A tryptophan on a helix stands out in the binding site of this target, an SCP domain-containing protein from an unclassified Cellulosimicrobium. The starting design, a 67-residue minibinder, lays its second helix across that ring. All structures and binding effects here are computed rather than measured, and may be mistaken.

Target sequence: MPTPTPEDVPPAEGPADPAGPDGATASDPTPGTGTADGVAPAAGTASAAGVAAPGGAGPGTITAEGAAVVELTNAERAAAGCEPLAVDERLTAAAQLHSEDMDAQGYMDHTSLDGRSPWDRAHAQGYPNPGAENVAKGYRTAQDVVRGWMDSPGHRANILDCGLREIGVGHANGAWTQVFGWG

Starting binder sequence: MSYEEVKEELRRFIEEAERKVEAGENFTREDSRRAEEISKLLRELPPEERRRLKEEFGEGMSFNGLS

Co-folded model of the target and the binder:
Amino acid sequence: MPTPTPEDVPPAEGPADPAGPDGATASDPTPGTGTADGVAPAAGTASAAGVAAPGGAGPGTITAEGAAVVELTNAERAAAGCEPLAVDERLTAAAQLHSEDMDAQGYMDHTSLDGRSPWDRAHAQGYPNPGAENVAKGYRTAQDVVRGWMDSPGHRANILDCGLREIGVGHANGAWTQVFGWG
Amino acid sequence: MSYEEVKEELRRFIEEAERKVEAGENFTREDSRRAEEISKLLRELPPEERRRLKEEFGEGMSFNGLS
């Protein structure tokens, strides 16, 4: 049984998204154990346009880790019969800035410390119809965070809502934000 | 809005979300707008009361990113 690190373990040990998780969740696997490598780089997708390398542009440019989340999310959606989500730079900026804030300030919540909601953050980037959000802290890889969300009924429902059209993903040091929109 | 009124709004939203998941129904833009409204109500509660509701409803707080 691998020993989880305090700040790198799955965020929820119960039915909700708790702040500051301490270890394991009821249904969530442990963060990457002995990962020989994460996942292979994402194959060419719509997310590859404008995201050639992490850290080279502003917060609307999806990171490599974020692009991997999009690919895995769309794989789950395809298995459920939904259309793939298209990466939106405005949603990505909202998600990335929130992930950076959660990492820098040491919290996990849909509400920023200054009171902004997921809707406020998306609107601030000019995105008109945000629809849902998933957050997490303590997962090291895109594979682990997507598996964690899919093991949680409410988070899974957000991912598998076939009516959503666009997605943005942010990542900062194990803090993940996945924002969905209606277009 | 009082703690009890916010709790009831939250309960109704979560029950409907659970029904939709069980029935295989998609959420709608109206569900997202209602979730946003509830999120605003939760933020107006004292932090202790908001934390208590999050503990009580557990996984139900995950729908649409309620906080």

Binder residues A35, E36 and S39 cover the tryptophan, target W119, while the binder's C-terminal loop runs past target G154, N158 and H110. Each mutant is a variant of the binder and is compared with its parent, the best design up to that point.

Predicted binding after E59L is weaker. In the parent, this binder loop glutamate hydrogen-bonds to target S152, which a leucine side chain cannot do. The lost bond may contribute, but the mutant cannot be placed reliably on the target, so its own contacts are unknown. The starting design remains the parent.

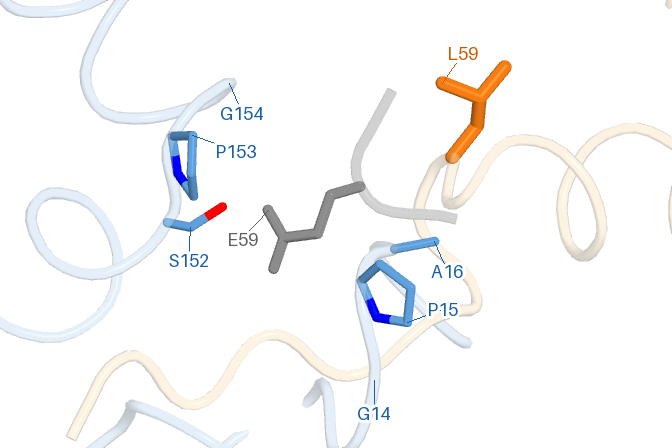
E59L overlaid on the parent's pose near target S152, P153 and G154, with the old side chain gray, the new one orange and target residues blue. Each close-up shows one of several predicted models, with close polar atoms joined by dashes; the text goes by what most predictions agree on, which may be fewer bonds.

The predicted effect of N26K+M61V on binding is strongly negative. Binder N26, in the loop before helix 2, rests against target C162, whereas binder loop residue M61 has no consistent partner. A long, charged lysine may fit poorly beside C162, but no dependable complex emerges and the two mutations cannot be separated. Neither is kept.

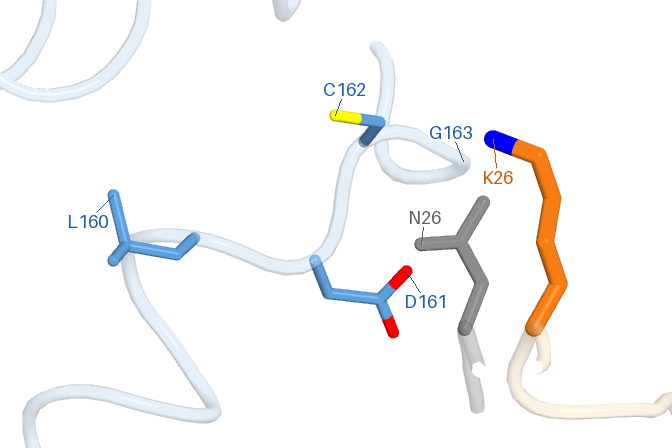
N26K overlaid on the parent's pose beside target D161, C162 and G163.

For R29D+L66P, computed binding to the target is much lower. Binder R29, on helix 2, lies against target W182, and binder loop residue L66 grazes target H110. Aspartate gives up the long cationic side chain that suits an aromatic ring, and proline restricts the backbone. Either could explain why the mutant finds no clear docking position, and it is dropped.

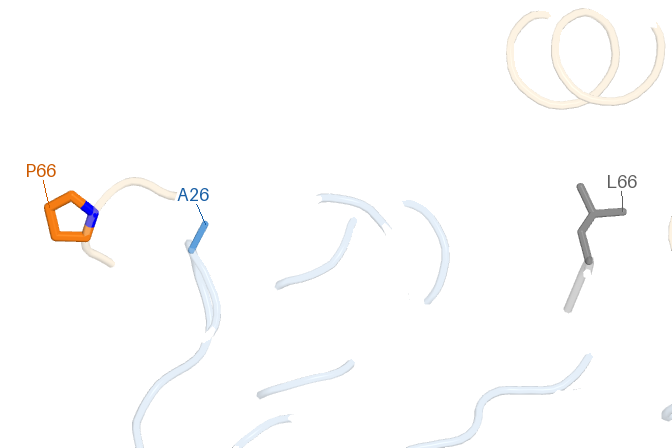
L66P overlaid on the parent's pose, with target A26.

Binding after N64Q is predicted to be much stronger. The binder's loop asparagine hydrogen-bonds to the backbone of target G131 and, through its own backbone, to target N158. Glutamine, one methylene longer, retains only the N158 bond. The binder also shifts, bringing its R43 against target G115 and taking its F27 off target A157. The gain may come from this new seating, since the local contacts do not explain it. This mutant becomes the parent.

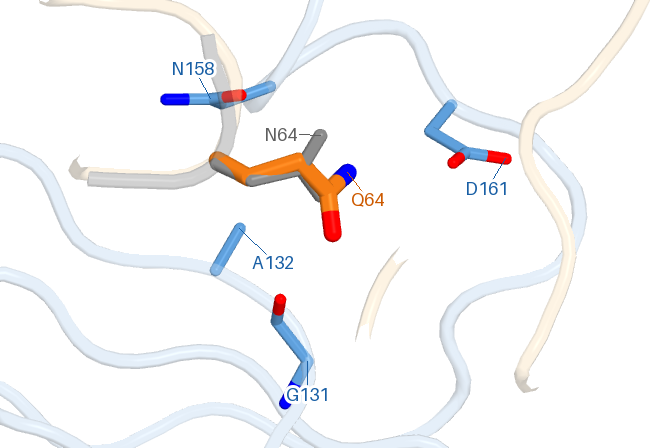
N64Q with target G131, A132, N158 and D161.

The effect of T28S+E36L+R43S on modelled binding is sharply negative. In the parent, loop residue T28 brushes target W182. On binder helix 2, E36 covers target W119 near the like-charged D120, and R43 both bonds to the target G115 backbone and forms a salt bridge with D120. Serine is too short and lacks the charge to replace that arginine, a plausible cause, although the mutant's placement is uncertain and no mutation is isolated. The parent stands.

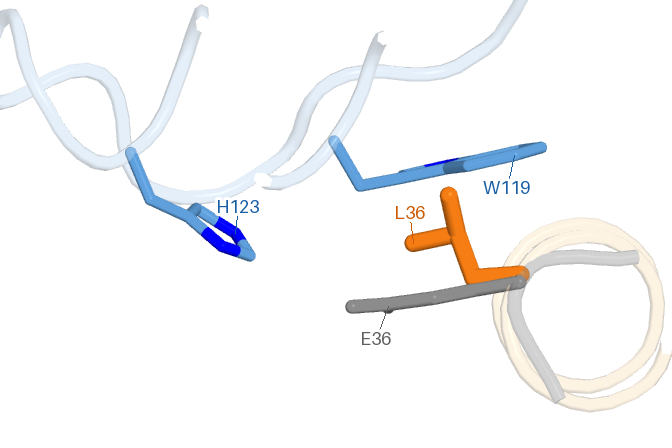
E36L overlaid on the parent's pose beside target W119 and H123.

For I14V+S67A, expected binding is higher. Binder position 14, in helix 1, makes no lasting target contact as either residue. At the binder's C-terminus, serine sits against target H110, while alanine only skims D109 and H110. Lighter contact does not obviously explain a gain, and either mutation could be responsible. Both are carried forward.

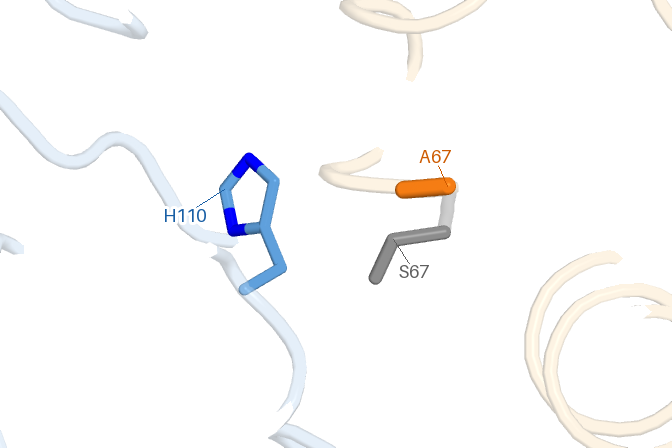
S67A beside target H110, with the old binder overlaid on the new pose.

Computed binding after N26L is much weaker. In this parent, N26 both touches target C162 and hydrogen-bonds to its backbone. Leucine is similar in size and preserves the contact, but loses the bond. This suggests that the target loop prefers a polar amide to a hydrocarbon, and the asparagine stays.

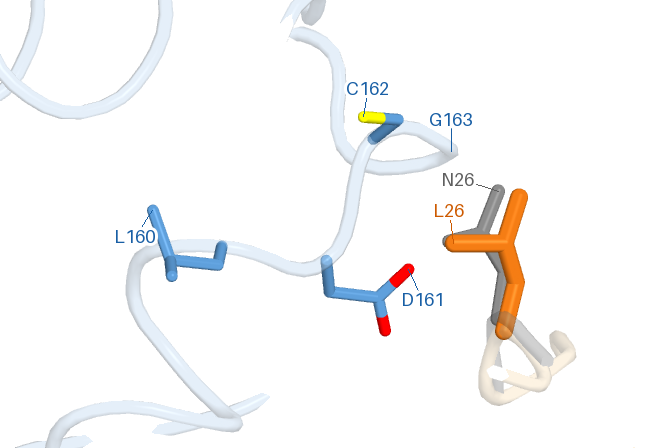
N26L with target L160, D161, C162 and G163.

G65Y+A67S has a large negative effect on predicted binding. Binder loop residue G65 lightly touches target H110, P118, W119, E133 and N158. Tyrosine instead presses on target W119, G131 and A132 and bonds to the G131 backbone, while the restored serine meets target H110 and bonds to T111. The binder moves, its N26 reaching target D161 and its S32 no longer resting on target G131. The bulky ring may make its contacts at the expense of the overall fit. The pair is discarded.

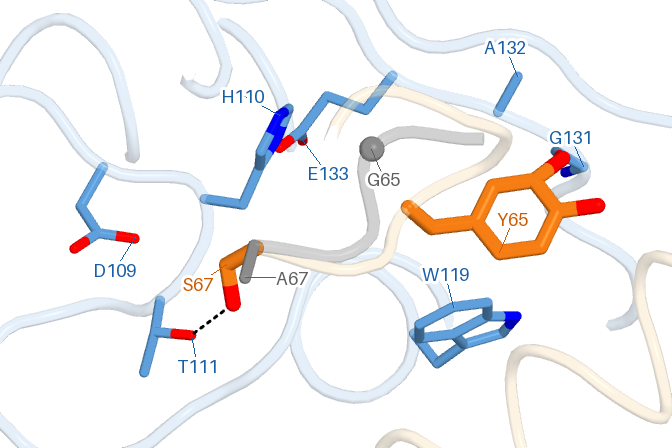
G65Y+A67S with target H110, T111, W119, G131 and A132.

For R43K, modelled binding is far lower. Lysine keeps the salt bridge to target D120 and the bond to the G115 backbone, but leans on target G115 where arginine leans on T111. A backbone-to-backbone bond between binder Q64 and target E133 also disappears. Charge alone thus appears insufficient, and arginine's longer reach and flat guanidinium group may help position the binder. Arginine is retained.

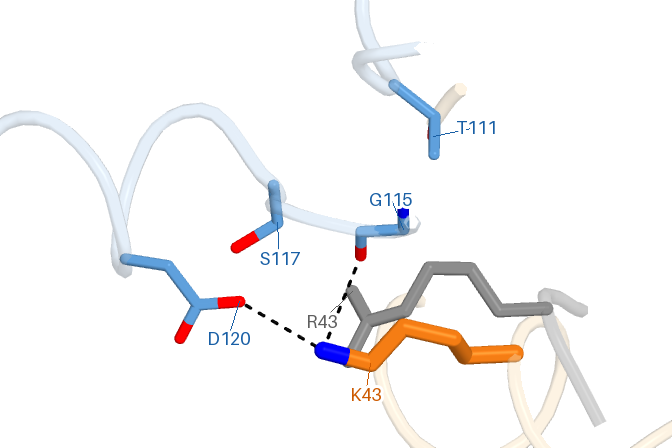
R43K with target T111, G115, S117 and D120.

Binding after V21S+M61S+F63L is expected to be much weaker. In the parent, V21 on helix 1 grazes target A157, M61 has no stable contact, and the loop ring of F63 lies over target G154 and A157. Such small residues leave a flat helical surface that leucine may cover less well. Without a trustworthy model of the mutant complex this remains conjecture, and the parent is unchanged.

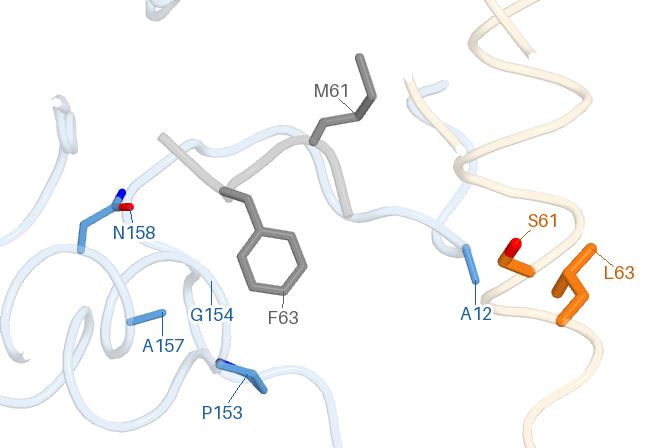
F63L+M61S overlaid on the parent's pose near target G154, A157 and N158.

The computed effect of R29K+G58Q+E59Q is strongly negative. The parent's R29 contacts target W182, its loop residue G58 has no regular partner, and its E59 now only brushes target P153. Lysine may cover the tryptophan less well, or the loop may need glycine's flexibility. The mutant has no well-defined pose to distinguish these ideas and is set aside.

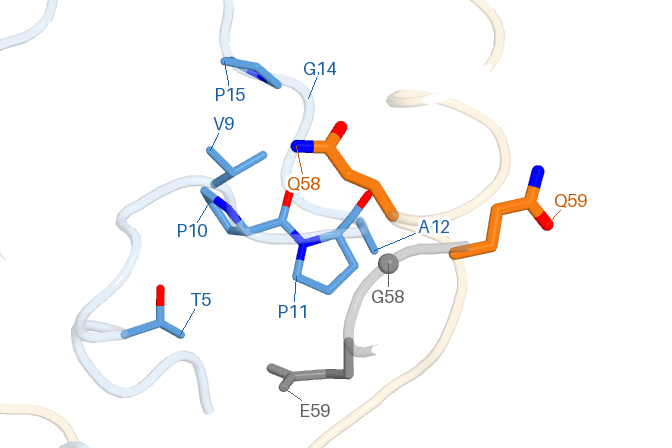
E59Q+G58Q overlaid on the parent's pose near target V9, P10, P11 and A12.

For R29Q+G65S+A67H, predicted binding is much lower. Glutamine removes the binder's positive charge beside target W182. Serine and histidine add bulk where binder G65 skims target residues including W119 and E133, and binder A67 skims target D109 and H110. Crowding is possible, but the new contacts cannot be established. None of these mutations is kept.

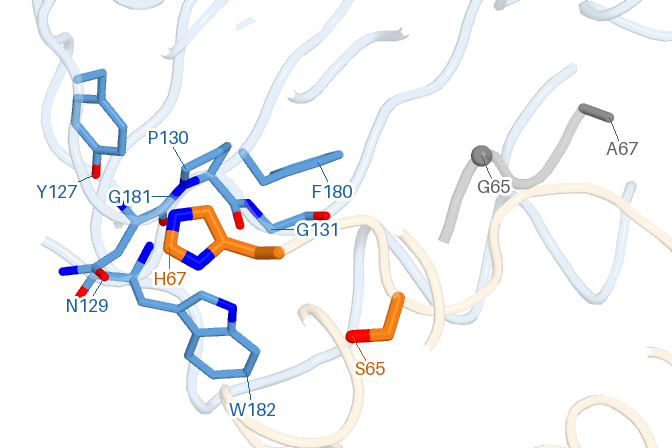
A67H+G65S overlaid on the parent's pose, with target N129, P130, G131 and W182.

Modelled binding after S62E+F63Y is stronger. Glutamate preserves the binder loop serine's contacts with target G154 and H155 and its backbone bond to N158, and adds a hydrogen bond to H155. Tyrosine covers target G154 and A157 as phenylalanine does. A carboxylate is a good partner for histidine, so the new bond is a plausible source of the gain, though tyrosine may contribute. Both mutations enter the parent.

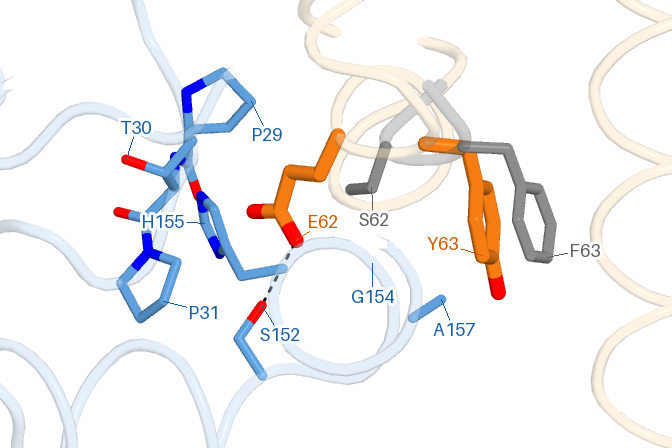
S62E+F63Y with target S152, G154, H155 and A157.

The expected effect of G65S+L66V on binding is strongly negative. Both binder loop residues lightly touch target W119 in the parent, and the mutant settles into no reliable arrangement. Losing glycine and adding a beta-branched valine each narrow the backbone's options, so loop shape may matter more here than direct contact. The parent is retained.

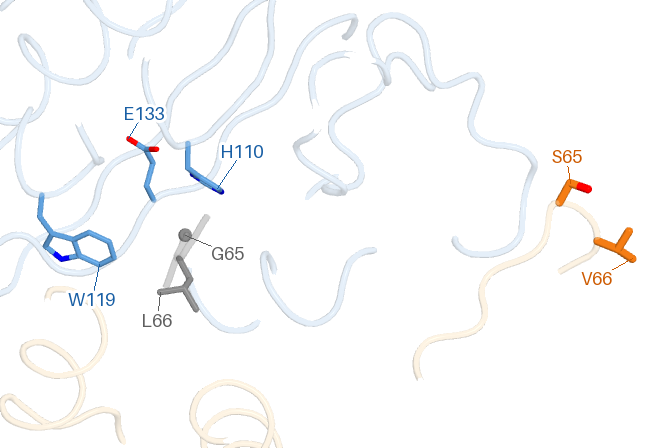
G65S+L66V overlaid on the parent's pose near target H110, W119 and E133.

For E36L+E62S, computed binding is far lower. Leucine replaces the binder glutamate lying on target W119, and serine replaces the one bonded to target H155. Removing the negative charge near target D120 might seem helpful, but any such benefit appears to be outweighed. The mutant's pose is too uncertain to show which mutation is costly, and both glutamates stay.

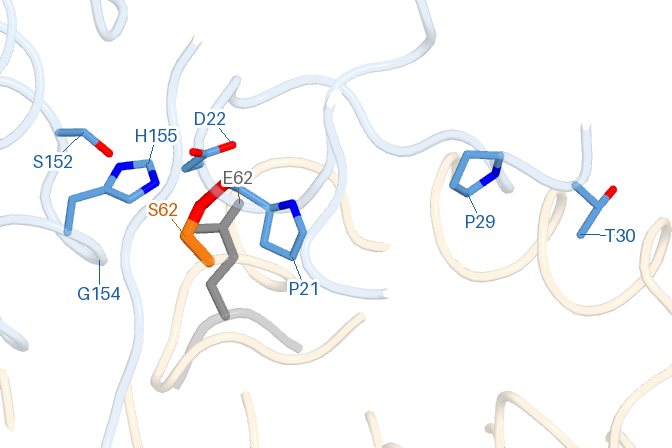
E62S with target S152, G154 and H155.

Predicted binding after A17M+E62D+A67G is stronger. Binder position 17, in helix 1, has no persistent target contact before or after. Aspartate keeps the contacts with target G154, H155 and N158 but not the hydrogen bond to H155, and glycine grazes target D109 and H110 as alanine does. Binder S32 also loses its bond to the target G131 backbone. These contacts do not account for the gain, but they suggest that the H155 bond is dispensable. All three mutations are carried forward.

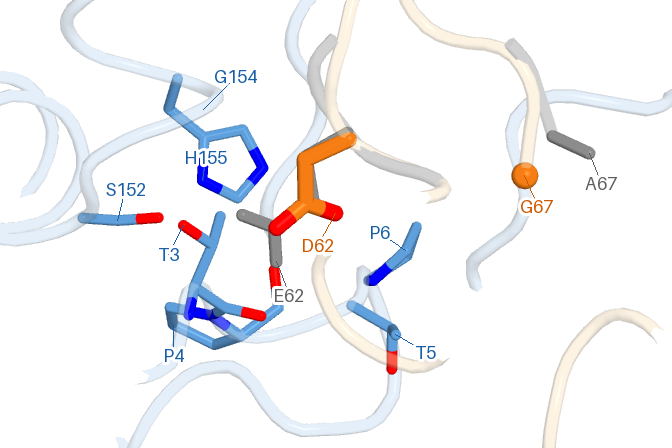
E62D+A67G with target residues including S152, G154 and H155.

The modelled effect of E36G+G67N is sharply negative. In this parent, E36 lies on target W119 and hydrogen-bonds to target H123, whereas glycine scarcely reaches W119 and loses the bond. The binder's new terminal asparagine makes closer contact with target H110. Uncovering the tryptophan and placing a flexible glycine in helix 2 could explain the loss, although the larger terminal residue may share the cost. The mutant is rejected.

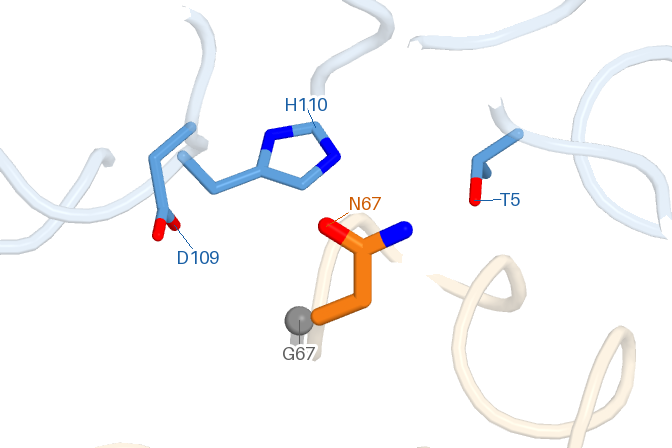
G67N with target T5, D109 and H110.

For N26H+R43K+Y63F, binding is predicted to be much lower. Histidine touches target D161 as well as C162. Lysine keeps the salt bridge to target D120 but loses the G115 backbone bond, and phenylalanine leaves target A157 while gaining a backbone bond to N158. The binder shifts, so its S32 no longer rests on target W182, though it regains the G131 bond. The bond between binder Q64 and target E133 breaks, as it does with R43K alone, making lysine a likely contributor. The parent stands.

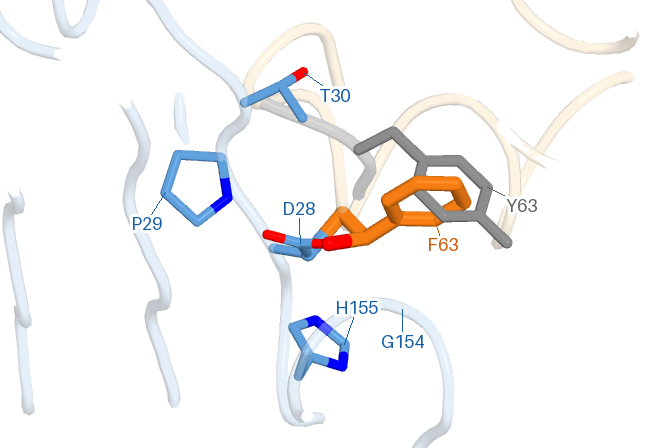
Y63F near target G154 and H155, with the old binder overlaid on the new pose.

The best design overall carries I14V+A17M+S62D+F63Y+N64Q+S67G relative to the start. Its predicted binding is much stronger than the starting design's, and its interface is modelled with confidence.

Final binder sequence: MSYEEVKEELRRFVEEMERKVEAGENFTREDSRRAEEISKLLRELPPEERRRLKEEFGEGMDYQGLG

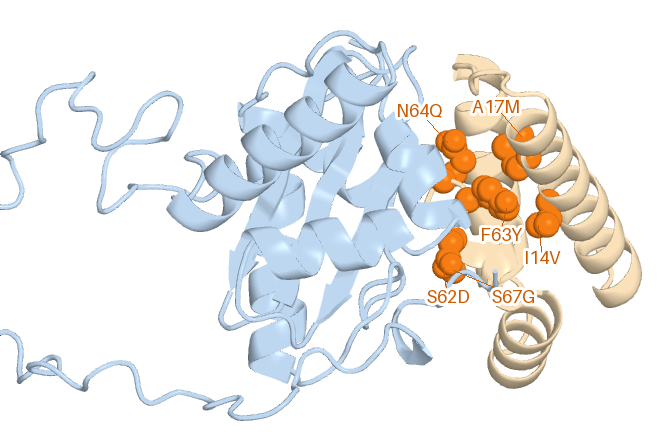
The whole final complex, with the target pale blue, the binder pale orange and side chains that differ from the start as orange spheres.

The predictions favor a binder helix that covers target W119 with A35, E36 and S39, meets target W182 with R29 and S32, and reaches target G115 and D120 with R43. Elsewhere, binder N26 sits on target C162, binder F27 on target A157 and D161, and binder K54 pairs with target D109. Single mutations give the clearest support for asparagine at binder position 26, arginine at 43 and glutamine at 64. In the final model, that glutamine touches target W119 while its backbone bonds to E133 and N158.

In the rest of the binder's C-terminal loop, the predictions lean toward an acidic residue at 62 beside target H155, tyrosine at 63 over target G154 and A157, glycine at 65, and alanine or glycine at 67. These preferences, like those for binder R29 and E36, rest on combined mutations and are less certain. The predictions disfavor leucine at binder positions 26 and 59, even the conservative lysine at 43, and, more tentatively, added bulk at 65 or 67, even where it creates new contacts.